User: How can a nanobody cover a patch of oily side chains while satisfying the acids and amides around it? That is the problem at this site on ycnE, a putative monooxygenase from Bacillota.

Target: MITIIAKFNVLNGSVDEFKKCAVNVVRDTRKEKGNLAYKIYQSREDATKFTFIEEWLNDTAIEQHNNAKHFLQFLEDIKPLTEGDVQIEQLIKVPSVFC

Starting nanobody: EVQLLESGGGLVQPGGSLRLSCAASGFISGTLLMSWVRQAPGKGPEWVSGISGSSGTTYYADSVQGRFTISRDNSKNTLYLQMNSLRAEDTAVYYCARVTIYVLLRGSVGGNIVSRGQGTLVTVSS

Reply: Initially, the nanobody's CDR3 loop lies against hydrophobic residues of the target's helices and strands, CDR2 hydrogen-bonds to target Glu63 and Asn67, and CDR1 reaches target Gln90. Numbering runs sequentially along each chain, not by an antibody scheme. All structures and binding outcomes here are computed rather than measured.

User: What does the nanobody swap Leu105→Ile do in CDR3?

Reply: It ranks about the same, so the starting design remains the current lead. Isoleucine keeps leucine's contacts with target Leu75, Ile78 and Lys79 but loses target Phe8, suggesting that this contact is dispensable.

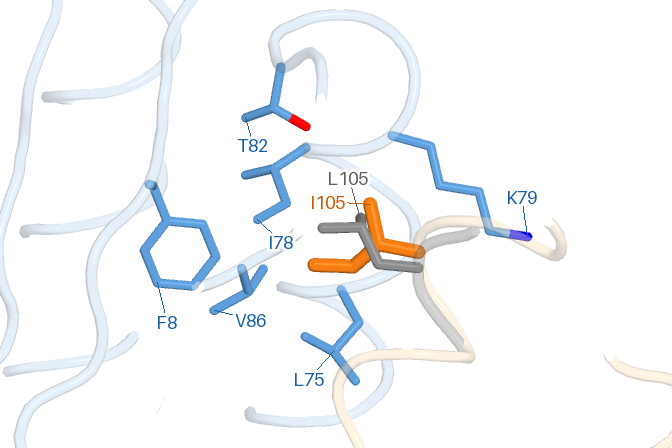
Leu105→Ile near target Phe8, Leu75, Ile78 and Lys79, with the old side chain gray, the new one orange and target residues blue. Each close-up shows one of several predicted models, with close polar atoms joined by dashes; the text follows the consensus of the predictions, so the two can differ.

User: What about Ser52→Thr + Thr100→Asn + Tyr102→Arg?

Reply: This variant ranks far worse and cannot be placed reliably on the target. In the current lead, Ser52 hydrogen-bonds to target Glu63, Thr100 touches target Ile88, and Tyr102 nestles among target Phe8, Phe71 and their nonpolar neighbours. Burying arginine's charge there is a plausible cause, though no swap is isolated.

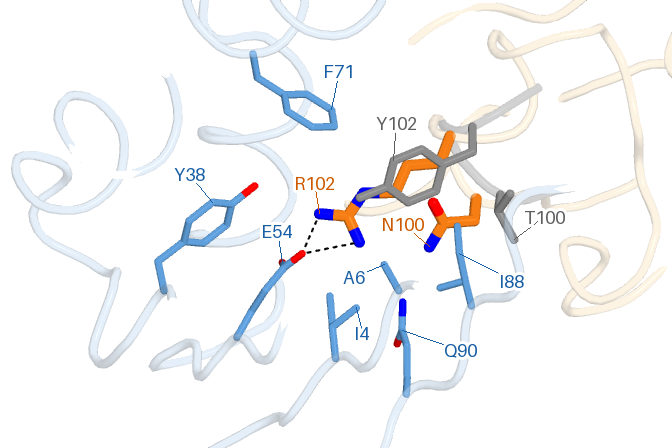
Tyr102→Arg + Thr100→Asn beside target Ala6, Phe71 and Ile88.

User: And Ser54→Arg in CDR2?

Reply: The modelled interface improves, making this the current lead. Arginine gives up serine's side-chain hydrogen bond to target Glu63, keeps the backbone bond and packing there, and adds a hydrogen bond to target Thr60. Its reach and positive charge probably suit this acidic helix.

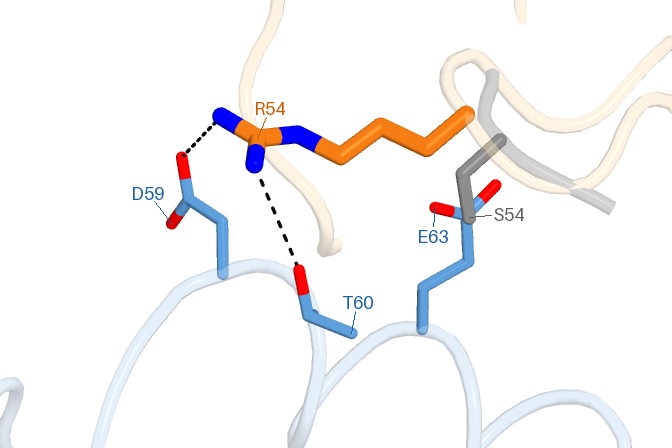
Ser54→Arg with target Asp59, Thr60 and Glu63.

User: How does Leu104→Pro fare in CDR3?

Reply: It is predicted to be very harmful, leaving no dependable binding arrangement. Leucine only grazes target Leu72, Leu75 and Lys79, so lost packing explains little. Proline may distort the loop's backbone.

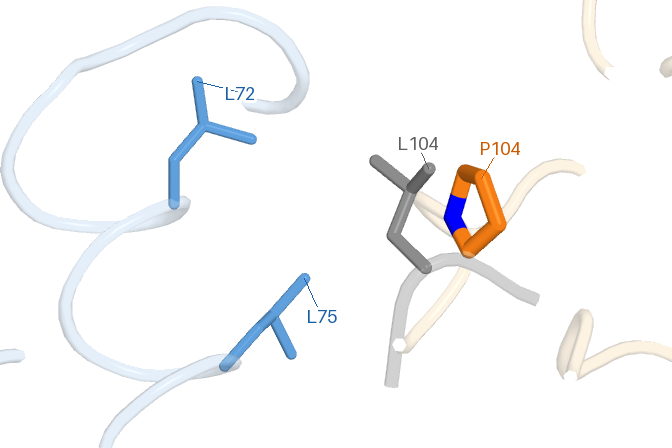
Leu104→Pro beside target Leu72 and Leu75.

User: Further along that loop, what about Gly110→Arg?

Reply: That ranks far worse, and the nanobody's position becomes uncertain. Glycine hardly meets target Asp85. Although arginine could in principle pair with that acid, the loop may need glycine's small size or backbone freedom.

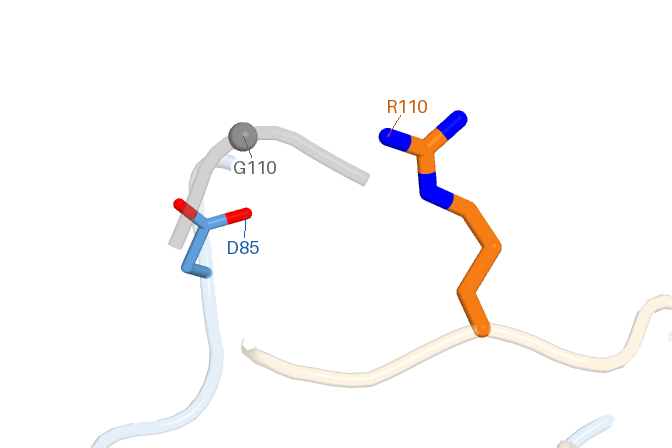
Gly110→Arg near target Asp85, overlaid on the earlier design's pose.

User: What happens with Leu104→Phe?

Reply: The modelled interface deteriorates sharply, with no trustworthy placement. Leucine's faint contacts again offer little explanation. Since both proline and a large aromatic fare badly, leucine's particular shape may support the loop.

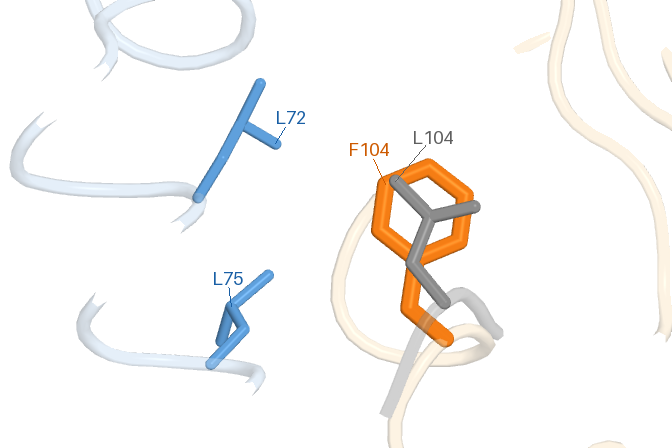
Leu104→Phe next to target Leu72 and Leu75.

User: And Thr57→Gln in CDR2?

Reply: It ranks worse. Either side chain merely brushes target Asn67. Elsewhere, nanobody Arg54 gains a salt bridge to target Glu63, but nanobody Gly53 loses its backbone hydrogen bond to that acid, and nanobody Leu105 loses contact with target Lys79. The cost may therefore be indirect.

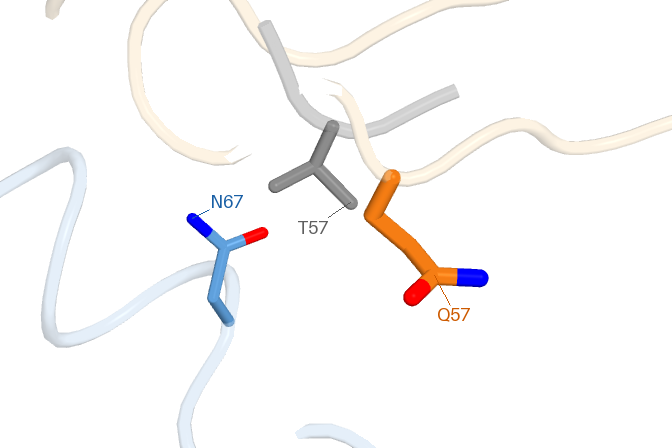
Thr57→Gln beside target Asn67.

User: What comes of Gly53→Leu + Ser55→Pro + Leu105→Phe?

Reply: Together they are predicted to be very harmful, and no convincing complex emerges. In the current lead, Gly53 and Ser55 hydrogen-bond to target Glu63 and Asn67, while Leu105 rests against a target helix. Proline removes a hydroxyl and the larger side chains might crowd the interface, but their effects cannot be separated.

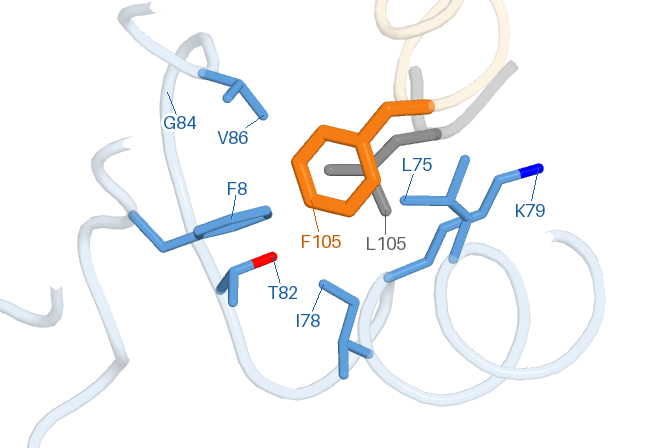
Leu105→Phe among target Phe8, Leu75, Ile78 and Lys79.

User: How about Ile101→Val in CDR3?

Reply: This swap is predicted to be harmless, and the current lead stays. Valine is a carbon smaller yet still packs against target Asn66 and Phe71, perhaps because it shares isoleucine's branch at the beta carbon, next to the backbone.

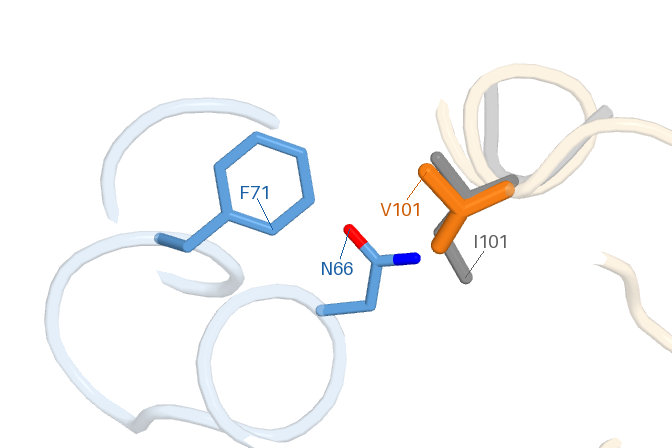
Ile101→Val with target Asn66 and Phe71.

User: What does Arg106→Ser do?

Reply: The variant ranks far worse and has no reliable pose. From CDR3, arginine hydrogen-bonds to the target's Thr82 side chain and the backbone at Thr82 and Gly84, while lying against Glu83 of the same target loop. Serine is probably too short to replace that reach.

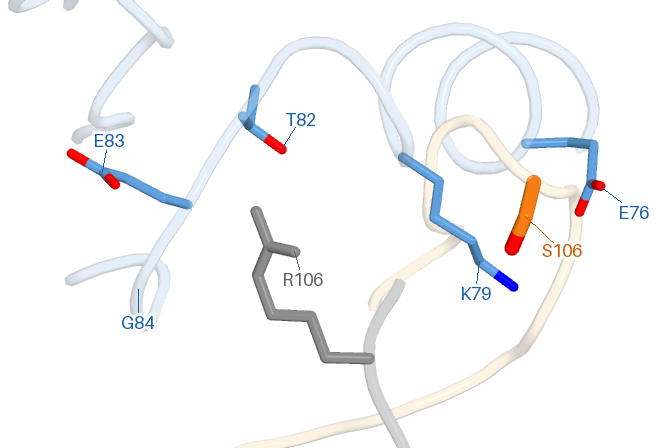
Arg106→Ser near target Thr82, Glu83 and Gly84, overlaid on the earlier design's pose.

User: And Tyr59→Arg + Thr100→Ser + Tyr102→Leu?

Reply: The ranking is essentially unchanged, so none is carried forward. Position 59 trades a hydrogen bond to target Asn67 for contact with target Leu72. Ser100 scarcely reaches target Ile88, and Leu102 loses target Phe8 but keeps its other hydrophobic partners. Nanobody Thr31 gains target Ile4, while nanobody Arg106 loses its bond to target Gly84. Gains and losses may cancel.

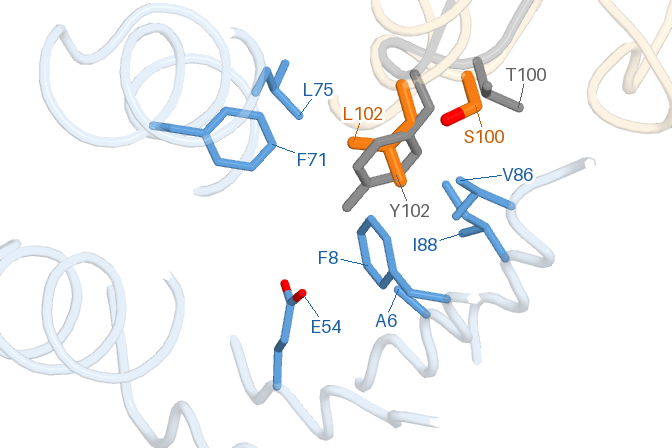
Tyr102→Leu + Thr100→Ser among target Phe8, Phe71, Leu75 and Ile88.

User: What about Ile101→Leu?

Reply: The modelled interface deteriorates severely, leaving the placement uncertain. Leucine matches isoleucine's size but branches farther out, so the fit against target Asn66 and Phe71 seems to depend on shape.

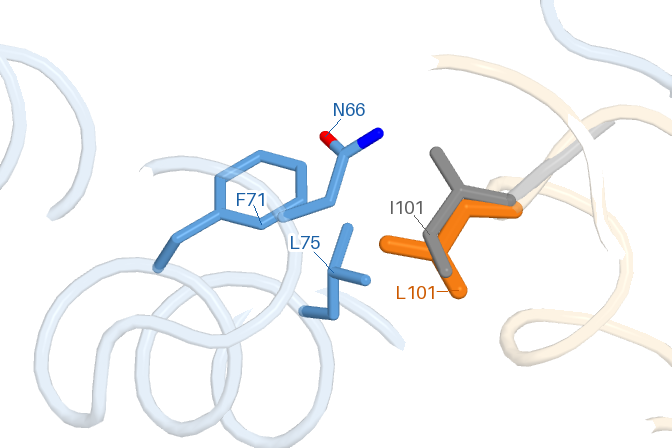
Ile101→Leu beside target Asn66, Phe71 and Leu75.

User: And Ile101→Met?

Reply: It too ranks far worse, without a credible pose. Methionine is nonpolar but longer and unbranched, which suggests that hydrophobicity alone cannot reproduce isoleucine's packing against target Asn66 and Phe71.

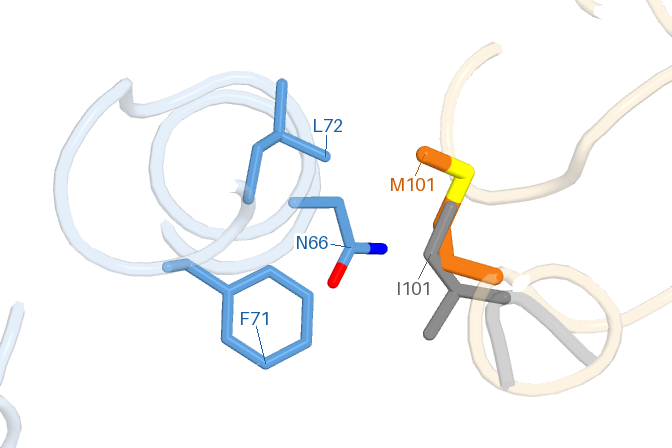
Ile101→Met near target Asn66, Phe71 and Leu72.

User: How does Ile101→Ala compare with the current lead?

Reply: It ranks worse. Alanine retains both target partners and adds a backbone hydrogen bond to target Asn66, but the nanobody shifts. New contacts appear, including a salt bridge from nanobody Arg98 to target Glu63, while hydrogen bonds from CDR1 to target Gln90 and from the CDR2 backbone to target Glu63 disappear. Alanine may be too small to hold the original seating.

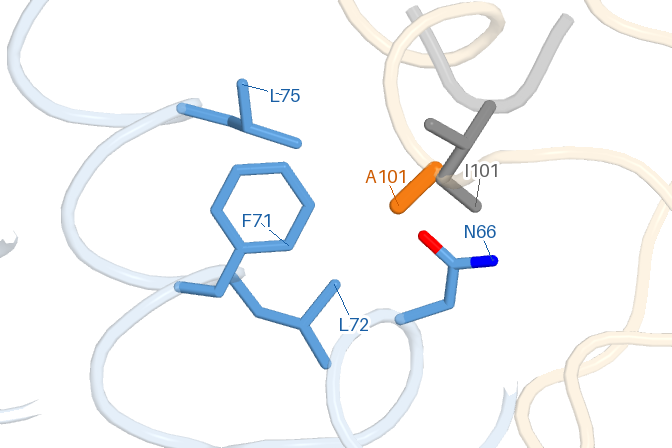
Ile101→Ala with target Asn66, Phe71, Leu72 and Leu75.

User: What happens with Gly53→His + Tyr59→Phe + Tyr102→Phe?

Reply: The combination is predicted to be helpful and becomes the current lead. His53 keeps the backbone bond to target Glu63, Phe59 exchanges a hydrogen bond to target Asn67 for packing against target Leu72, and Phe102 retains tyrosine's hydrophobic partners. Nanobody Gly30 also gains a backbone hydrogen bond to target Asp59. Removing hydroxyls may suit these oily surfaces, but no single swap can take the credit.

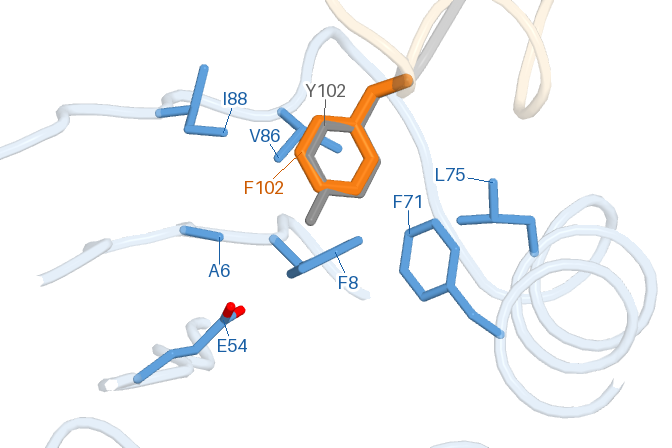
Tyr102→Phe among target Phe8, Phe71, Leu75, Val86 and Ile88.

User: What about Ser52→Tyr + Ile101→Thr + Ser108→Arg?

Reply: The modelled interface deteriorates greatly, and where the nanobody sits becomes unclear. In the current lead, Ser52 hydrogen-bonds to target Asn67, Ile101 lies against target Asn66 and Phe71, and Ser108 has no consistent partner on the target. Threonine keeps the beta branch but may be too polar, and tyrosine may crowd CDR2, though any of the three swaps could be responsible.

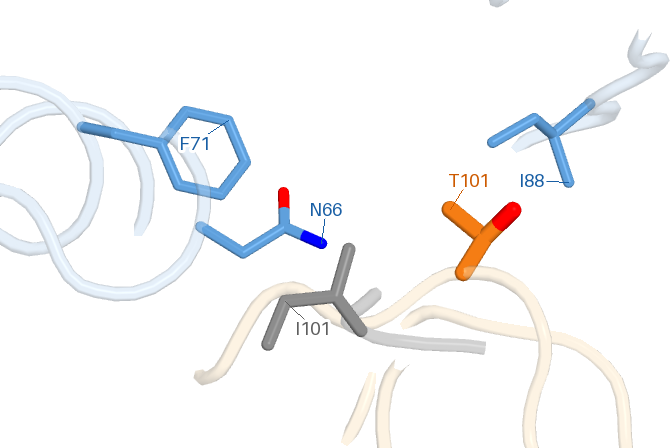
Ile101→Thr near target Asn66, Phe71 and Ile88, overlaid on the earlier design's pose.

User: And Thr31→Met in CDR1?

Reply: This variant ranks better and takes over as the current lead. Methionine loses threonine's hydrogen bond to target Gln90, but still packs against target Ile4, Ile88 and Gln90 and now reaches target Ile62. Nanobody Ser52 also gains contact with target Glu63. The longer nonpolar chain probably fills this patch more fully.

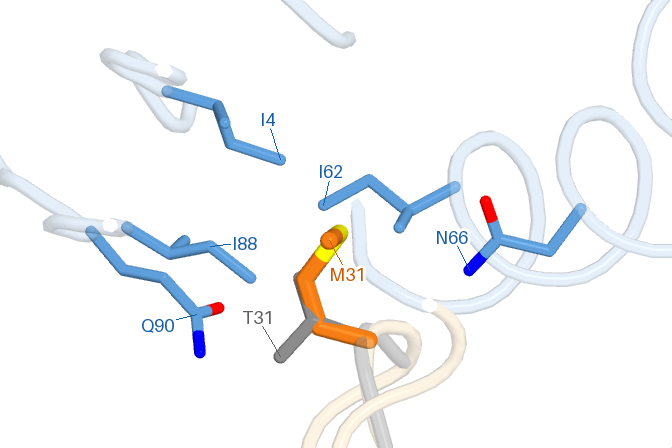
Thr31→Met among target Ile4, Ile62, Ile88 and Gln90.

User: Which design ranks best overall?

Reply: The one carrying Thr31→Met + Gly53→His + Ser54→Arg + Tyr59→Phe + Tyr102→Phe. It ranks far better than the start, and its interface is predicted with confidence.

Final nanobody: EVQLLESGGGLVQPGGSLRLSCAASGFISGMLLMSWVRQAPGKGPEWVSGISHRSGTTFYADSVQGRFTISRDNSKNTLYLQMNSLRAEDTAVYYCARVTIFVLLRGSVGGNIVSRGQGTLVTVSS

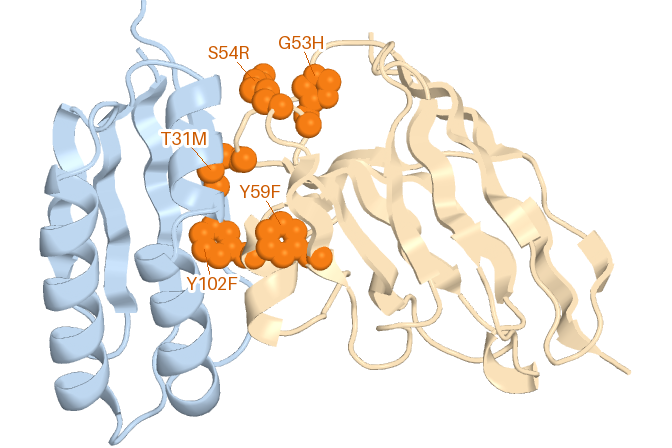
The whole final complex, with the target pale blue, the nanobody pale orange and the side chains that differ from the start as orange spheres.

User: So what does this target want from a binder?

Reply: The predictions favor a closely fitted nonpolar core from CDR3. Nanobody position 101 suits isoleucine or valine against target Phe71, position 102 a sizeable hydrophobic residue such as phenylalanine, and position 105 leucine or isoleucine. Nanobody Met31 extends this packing toward target Ile4 and Ile62.

At the polar edges, they favor long hydrogen-bond donors: nanobody Arg54 beside the acidic helix and nanobody Arg106 against the target's Thr82 loop, along with CDR2 bonds to target Glu63 and Asn67.

On the nanobody, they argue against leucine, methionine or alanine at 101, serine at 106 and, less certainly, a charge at 102. They also favor keeping nanobody Leu104 and Gly110, which scarcely meet the target but may hold CDR3 in shape.